Mutating a minibinder against a response regulator receiver protein

The target, a response regulator receiver protein from Gammaproteobacteria: MLGDDMREVVNILIVEDDEVDVESLKRLFDKKGIKNPVYRAANGVEALEIMRGENNRSKVPKPYVVLLDINMPLMNGIEMLKEMRNDEQLKDSIVFILTTSPRDEDKSISYQLNVAGYFLKQDIKELVNLLSLYWQLNEFPEG

The starting binder, 90 residues long: SEERLLKLMIYKRAYLEAAGVAAKKLGKPLSARQFLRMFKIRDPDIFEKKAEKFVRENFGKDVAEKLIKAAKEAKSPEEAQESAKKILNQ

Structure prediction before any mutation:
């Protein structure tokens, strides 16, 4: 029939160590009618494993966007982002940075690494609201 | 350069606001594929040209030129978004 770009399902990978923040994002998605599949990684190592399908983890299906908290233990978000951009299979992934405590150095490096946006977590409601208009109007995936 | 990277981030933020308003107020949402292709762009000049075409096609001439001028004058992505909001809420 129409079979166009509007029917493509976009998966959402949340990379965030704080479970409270993850649940807040999921509740915001529900409130805004975003029913896209959500995957979660608690740190950068886990995120890369999920994106690469390593260590017996289920791979996040493409296409996906990444919501990345750069302030994480183990592997911080900037280190993860650098690894992504040097990986032929991941280098074009769409990444939105979320942070509670912005630093000029992190912002500058994020810009060099071609993020889609750099947001304070307090502004995430506005980002999610805008994204809901793009994704909410597409057909939802079957579970 | 840092100036070109900042320019790209400014245009990405202005575009995100304008595309959201087009979806919300005009019933013209970008498809998911269109959104993803746009935000993969790494060249600020290419992004700028596509974003300007988008606003000229979707918002009448006067509004589009105000949006384009505001994005060029903005000094931060946050300023670009605020300026676009003001223009589009008139």
């Amino acid at each position: 029939m129409l079979g166009d770009d509007m029917r493509e399902v976009v998966n959402i990978l949340i990379v965030e160590d704080d479970e409270v923040d993850v649940e807040s994002l999921k509740r915001l998605f529900d409130k805004k009618g975003i029913k896209n599949p959500v995957y979660r990684a608690a740190n950068g190592v886990e995120a890369l494993e999920i994106m690469r399908g390593e260590n017996n983890r289920s791979k996040v299906p493409k296409p996906y966007v990444v919501l990345l908290d750069i302030n994480m233990p183990l592997m911080n978000g900037i280190e993860m982002l650098k690894e992504m951009r040097n990986d032929e299979q991941l280098k074009d992934s769409i990444v939105f940075i979320l942070t509670t405590s912005p630093r000029d150095e992190d912002k500058s490096i994020s810009y060099q690494l071609n993020v889609a946006g750099y947001f304070l977590k307090q502004d995430i409601k506005e980002l999610v609201n805008l994204l809901s208009l793009y994704w909410q109007l597409n057909e939802f995936p079957e579970g | 350069s840092e100036e070109r990277l900042l320019k790209l981030m400014i245009y990405k933020r202005a575009y995100l606001e304008a595309a959201g308003v087009a979806a919300k107020k005009l019933g013209k949402p970008l498809s998911a594929r269109q959104f993803l292709r746009m935000f993969k762009i790494r060249d600020p000049d290419i992004f700028e040209k596509k974003a300007e075409k988008f606003v000229r096609e979707n918002f009448g001439k006067d509004v589009a030129e105000k949006l384009i001028k505001a994005a060029k004058e903005a000094k931060s992505p946050e300023e670009a978004q605020e300026s676009a909001k003001k223009i589009l809420n008139q």

The site runs from the target helix bearing Y111, across a loop and strand spanning N114 to F119, to the helix bearing L130 and Y134. Binder helix 1 lies along this surface, while helix 2 meets target P63, I94 and F96. All structures and binding outcomes here come from computation, and none is measured. Each mutant is made from, and compared with, the working design, which is the best so far.

Problem 1. Are R13L and F35Y together predicted to weaken or strengthen binding?

Solution. They weaken predicted binding greatly. In the working design, binder R13 hydrogen-bonds to the backbone of target Y118 and rests against F119, while binder F35 sits against target F96 and Y134. The mutant cannot be placed reliably, so its contacts are unknown. Leucine cannot supply that hydrogen bond, and tyrosine's hydroxyl may suit the aromatic patch poorly.

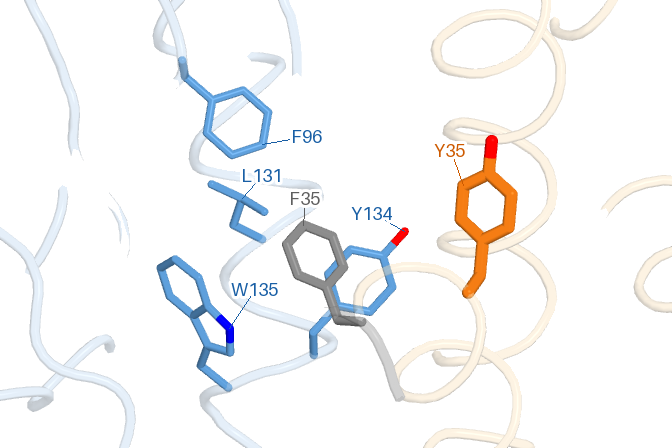
F35Y laid onto the earlier pose, with the old side chain gray, the new one orange, and target F96, L131, Y134 and W135 blue. Here and below, any dashes link polar atoms that lie close in one sampled model; the description keeps to bonds found in a majority of the models.

Problem 2. In modelled binding, is the S31A, K40R mutant an improvement or a regression?

Solution. A large regression. Binder S31 only grazes target D5 and N138, and binder K40 lies against target D92. Arginine preserves the positive charge, yet no dependable binding arrangement emerges. The original contacts do not explain so large a loss.

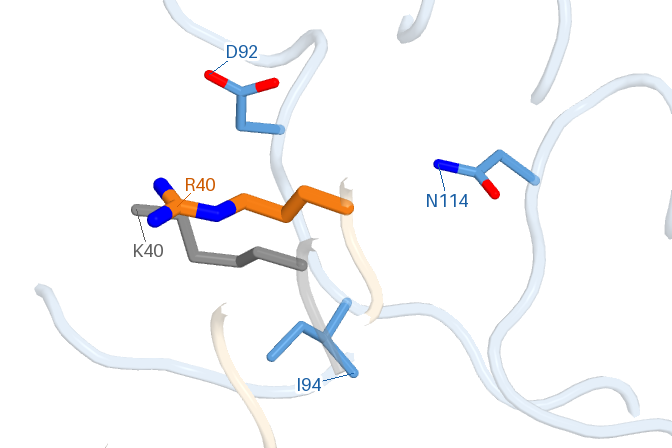
K40R beside target D92, I94 and N114.

Problem 3. Describe the change in predicted affinity from R37K and F39Y.

Solution. Predicted affinity falls. In binder helix 2, position 37 has no lasting target contact before or after, and either ring at 39 rests on target I94 and A116. An added hydroxyl may be unwelcome among these nonpolar neighbours, but the unchanged contacts leave the cause open.

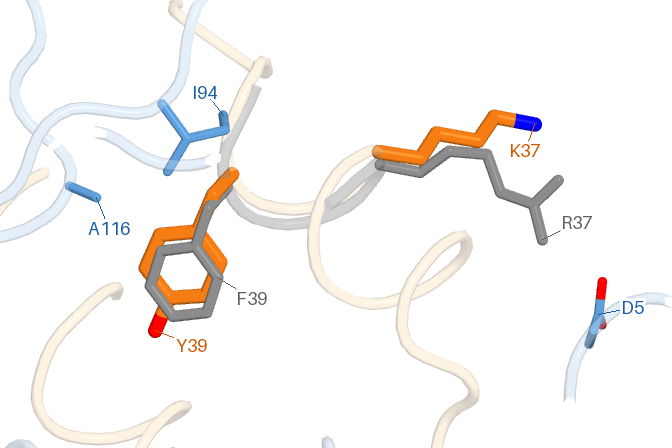
F39Y and R37K with target D5, I94 and A116.

Problem 4. Is the R13Y, K85R mutant predicted to bind worse than the working design?

Solution. Yes, far worse. Binder Y13 keeps the hydrogen bond to target Y118, and binder R85, in helix 5, keeps the salt bridge to target E126. Elsewhere, binder L5, M9 and Q81 lose contacts with target Y111, G117 and E126, respectively. New contacts from binder P77 and E78 apparently do not compensate.

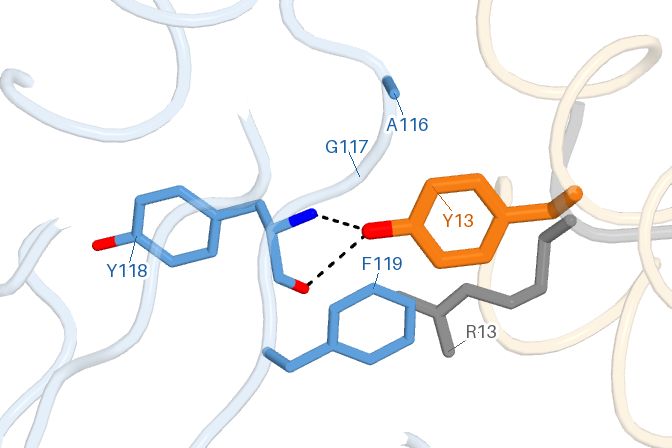
R13Y beside target A116 through F119.

Problem 5. What happens to computed affinity when R13A and K40Y are introduced?

Solution. It drops sharply, and the binder's placement becomes uncertain. Alanine removes the long side chain that reaches target Y118 and F119, while tyrosine removes a positive charge beside target D92. Either could contribute, though charge alone cannot explain both mutants at position 40, since K40R retains it.

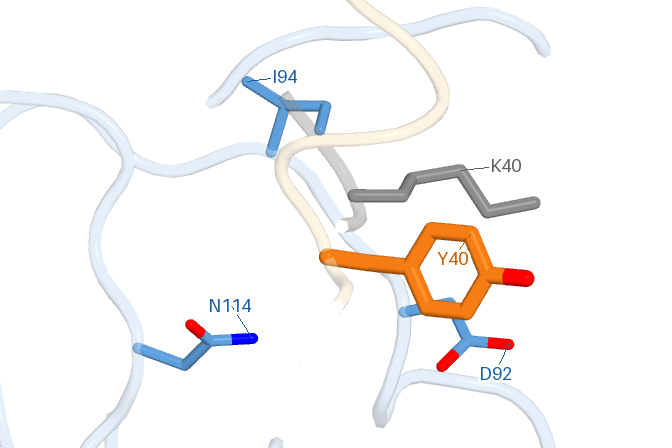
K40Y beside target D92, I94 and N114.

Problem 6. Do L8Q and R42L weaken or strengthen predicted binding?

Solution. They weaken it severely, leaving no trustworthy model of the complex. Binder L8 merely brushes target N114. Binder loop residue R42 leans on that same asparagine and hydrogen-bonds to the backbone of target K91. Leucine removes a possible repulsion from target R85, but losing the hydrogen bond plausibly matters more.

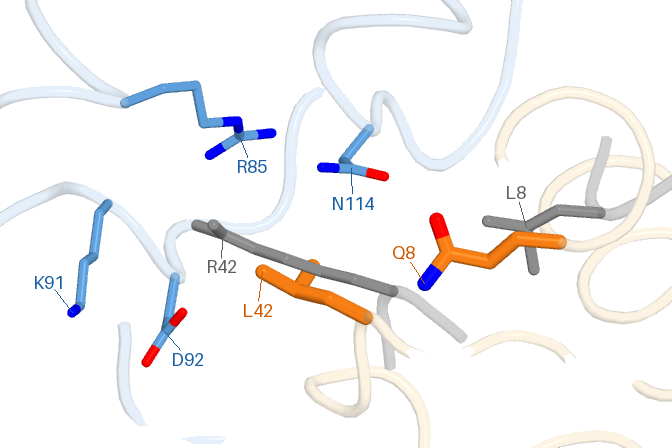
R42L and L8Q with target R85, K91, D92 and N114.

Problem 7. Is the A23R, Q81Y mutant an improvement or a regression in expected binding?

Solution. A major regression. Binder A23 in helix 1 skims target L133, and binder Q81 in helix 5 hydrogen-bonds to target E126. Arginine may be too bulky or polar beside the leucine, and tyrosine may disrupt the bond, but the mutant's position is too uncertain to tell.

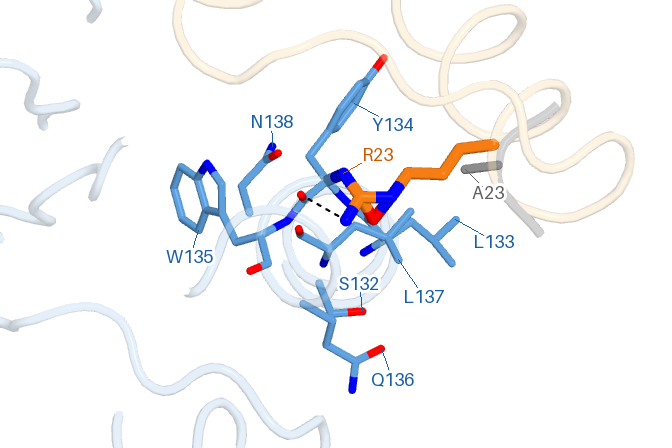
A23R beside target S132 through N138.

Problem 8. Describe how predicted affinity responds to K12I and R33N.

Solution. It falls steeply, with no reliable placement. Binder K12 hydrogen-bonds to target N114 and the V115 backbone while lying against A116, and binder R33 forms a salt bridge with target E8. Isoleucine has no side-chain donor and asparagine no charge, so two polar anchors probably disappear together.

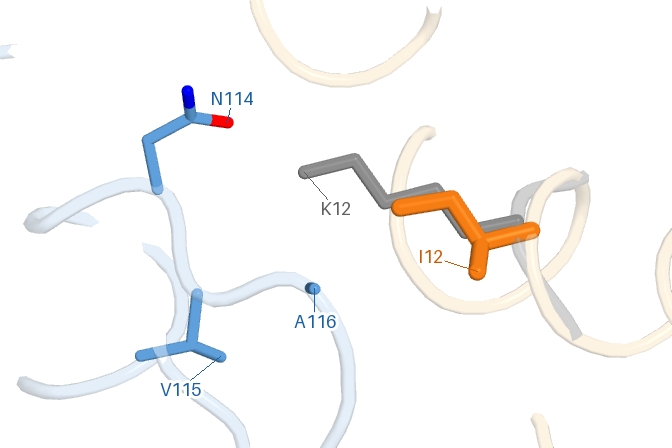
K12I laid onto the earlier pose, beside target N114, V115 and A116.

Problem 9. Is the L5A, A19S mutant predicted to bind worse than the working design?

Solution. No, better, and it becomes the working design. In helix 1, binder A5 retains leucine's contacts with target Y111 and Q112, while binder S19 stays against target Y134 and adds a hydrogen bond to it. Binder L6 and P77 now reach target Y111, and binder E2 hydrogen-bonds to target S108. The smaller residue at 5 may let the helix settle closer, but neither mutation can be credited alone.

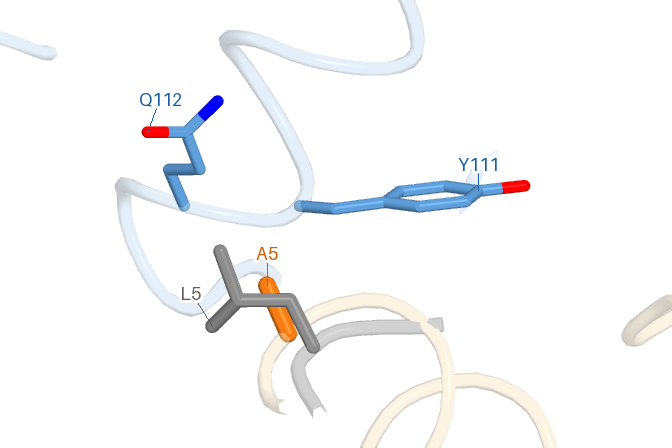
L5A beside target Y111 and Q112.

Problem 10. What happens to modelled affinity with R13F and S19L?

Solution. It falls a long way. Binder F13 touches target G117 and Y118 without arginine's hydrogen bond, and binder L19 touches target Y134 without serine's. Binder A5, M9 and K12 also lose some packing, suggesting that these nonpolar replacements leave helix 1 less well seated.

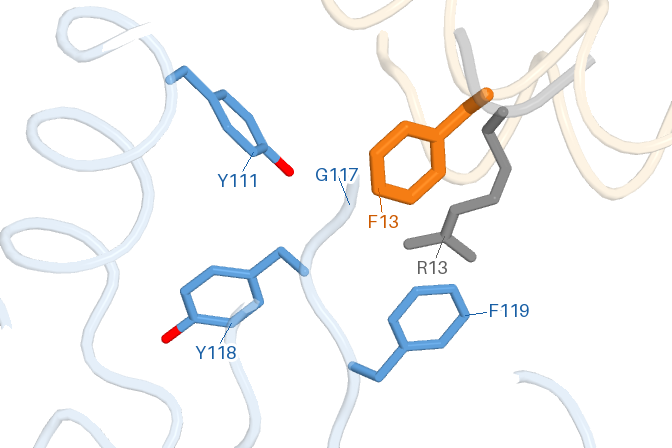
R13F with target Y111, G117, Y118 and F119.

Problem 11. Are P29V and S31N expected to weaken or strengthen binding?

Solution. They greatly weaken expected binding. Originally, binder loop residues P29 and S31 lie by target L137 and N138. In the mutant the binder shifts: its V29 backbone hydrogen-bonds to target Y111, and its N31 engages target Y111, V115 and A116. Binder K12 loses its hold on the latter two, so the new contacts seem to displace more useful ones.

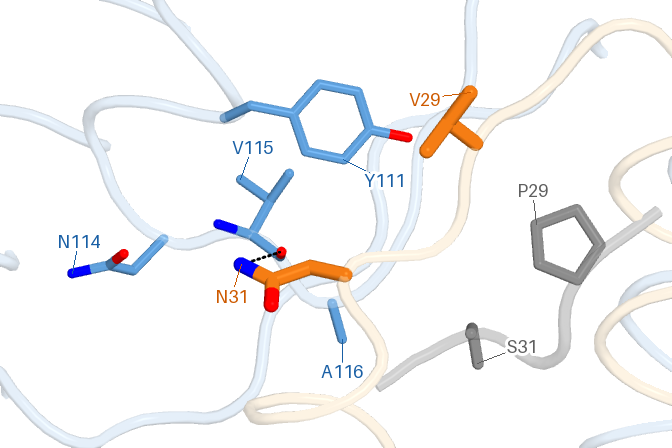
P29V and S31N near target Y111, V115 and A116, with the old binder laid onto the new pose.

Problem 12. In computed binding, is the P29G, S31A mutant an improvement or a regression?

Solution. A large regression. Binder G29 scarcely reaches target L137, and binder A31 has no stable partner. The binder moves, losing contacts from its K12 to target A116 and from its S19 and G20 to target Y134. Both proline replacements accompany a shift, which suggests that the rigid ring shapes this loop, although position 31 changes each time too.

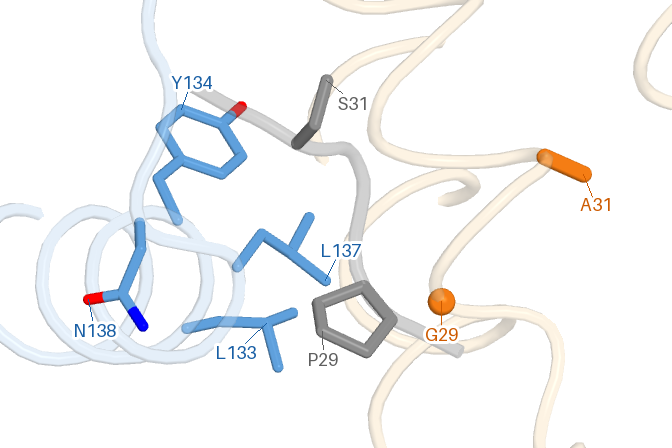
P29G and S31A with target L133, Y134, L137 and N138.

Problem 13. Describe the effect of M9K and K12Y on predicted affinity.

Solution. Predicted affinity drops heavily. Binder M9 covers target Y111, V115 and G117; lysine gives up G117 but hydrogen-bonds to the backbones of the other two. Binder Y12 stays against target A116 but lacks the bonds to N114 and V115. Losing those bonds and putting a charge in methionine's place may both be costly.

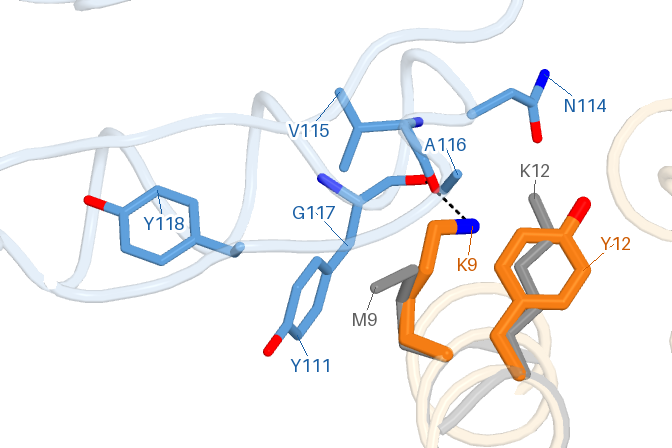
M9K and K12Y with target Y111 and N114 through Y118.

Problem 14. Is the R13Y, I41H mutant modelled as binding worse than the working design?

Solution. Yes, worse. Binder loop position 41 only brushes target N114 with either side chain. Binder Y13 again lies on target G117 and F119 and bonds to the Y118 backbone. Since that bond survives, arginine's charge or flexibility may also matter, though an effect of histidine cannot be excluded.

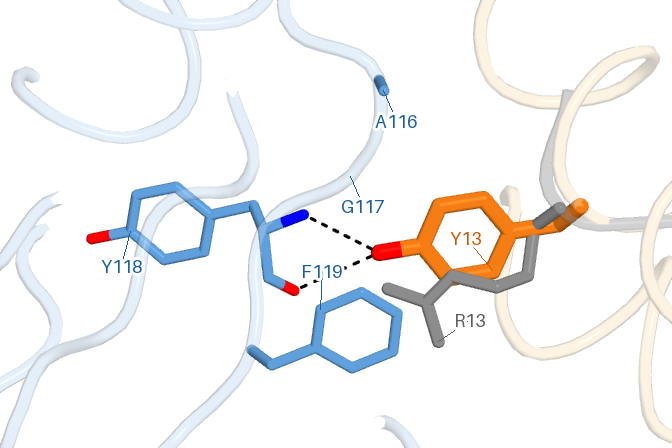
R13Y with target A116, G117, Y118 and F119.

Problem 15. What happens to expected affinity when E2R and L16I enter the binder?

Solution. It falls. Binder position 2 trades its hydrogen bond to target S108 for contact with Q112. Binder I16 still meets target L130, but the backbone at binder positions 16 and 20 no longer bonds to target Y134. The lost S108 bond may matter, as may isoleucine's branching near the backbone, which suits helices less well.

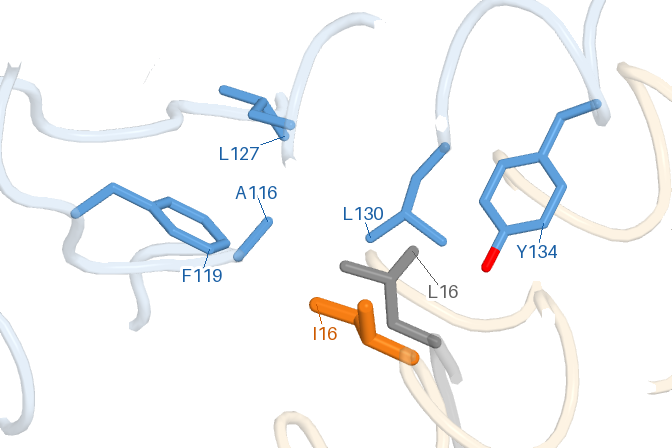
L16I with target A116, F119, L127, L130 and Y134.

Problem 16. Do G20A and L36H weaken or strengthen modelled binding?

Solution. They strengthen it, and both join the working design. Binder H36 in helix 2 keeps leucine's contact with target P63, reaches I94 and hydrogen-bonds to the Y64 backbone. The backbone of binder I41 gains a bond to target N114. Binder A20 loses glycine's backbone bond to target Y134 and only skims L130 and L133. Histidine's mix of packing and polarity is a plausible benefit, but alanine may also help by stabilizing helix 1.

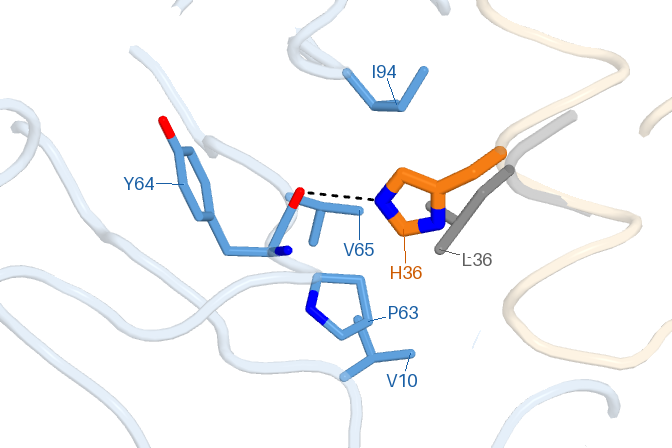
L36H with target V10, P63, Y64, V65 and I94.

Problem 17. Is the E2V, L30I mutant an improvement or a regression in predicted binding?

Solution. A regression. Binder V2 cannot make glutamate's hydrogen bond to target S108, and binder loop residue I30 loses leucine's contact with target Y134. Binder F35 also leaves target L131, and binder K40 and I41 lose their backbone bonds to target N114. Gains at target L133 and K107 seem insufficient to offset this.

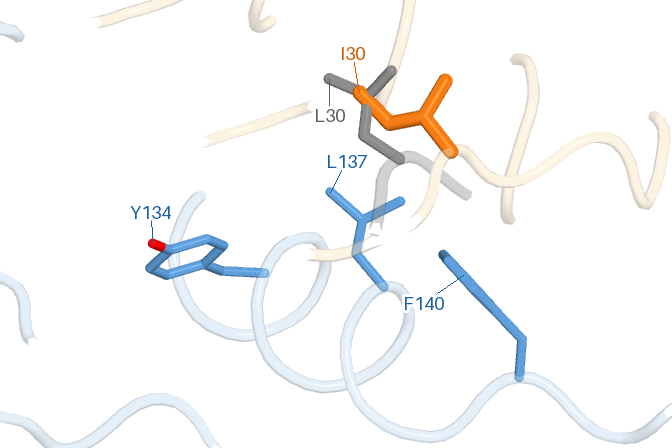
L30I with target Y134, L137 and F140.

Problem 18. Describe the change in computed affinity from S31Q and F35L.

Solution. Computed affinity falls. Binder position 31 remains at the fringe. Binder L35 keeps contact with target Y134 and meets I94, but gives up F96 and L131, suggesting that leucine fills this patch less well than phenylalanine. Binder L16 also leaves target L130, and backbone bonding to target N114 passes from binder K40 and I41 to F39.

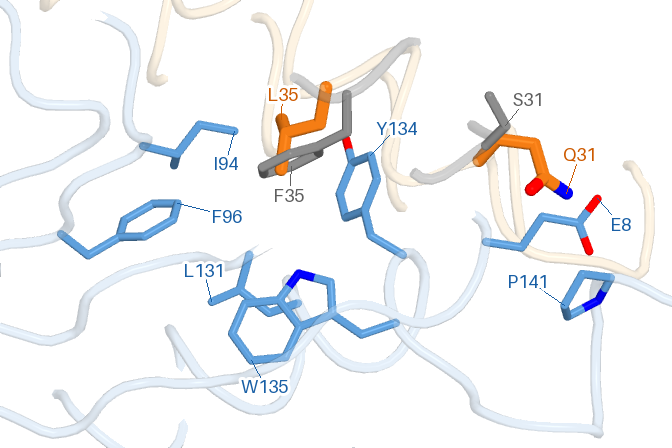
F35L and S31Q with target residues including I94, F96, L131 and Y134.

The best design carries L5A, A19S, G20A and L36H. Its interface is modelled with confidence, and it is predicted to bind far better than the start: SEERALKLMIYKRAYLEASAVAAKKLGKPLSARQFHRMFKIRDPDIFEKKAEKFVRENFGKDVAEKLIKAAKEAKSPEEAQESAKKILNQ

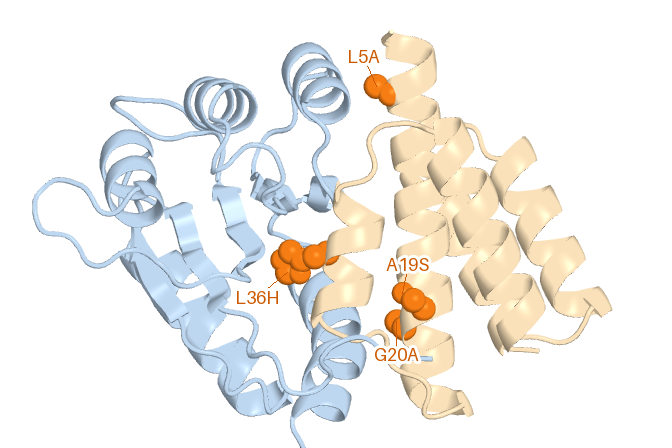
The final complex, with the target pale blue, the binder pale orange and side chains that differ from the start as orange spheres.

The predictions favor nonpolar packing combined with hydrogen bonds to the target's backbone. Because the mutations come in pairs, each positional preference is an inference. On binder helix 1, they favor glutamate at 2 for target S108, a small residue at 5 and methionine at 9 against target Y111, lysine at 12 for target N114 and V115, arginine at 13 for target Y118 and F119, and leucine at 16 against target L130. Small residues suit binder positions 19 and 20, although neither keeps a firm contact in the final model.

Further along the binder, the predictions favor proline at 29 against target L137, leucine at 30 against target Y134, and phenylalanines at 35 and 39 over the patches around target F96 and I94. Histidine at 36 offers both a ring and a hydrogen bond. Around the rim, binder R33, R42 and K85 pair with target E8, D92 and E126, respectively.

The predictions argue against replacing binder K12, R13 or P29, adding hydroxyls to the two phenylalanines, placing bulky residues at 19 or 23, and swapping leucine for isoleucine at 16 or 30. On this surface, even chemically conservative pairs of mutations can lower predicted affinity.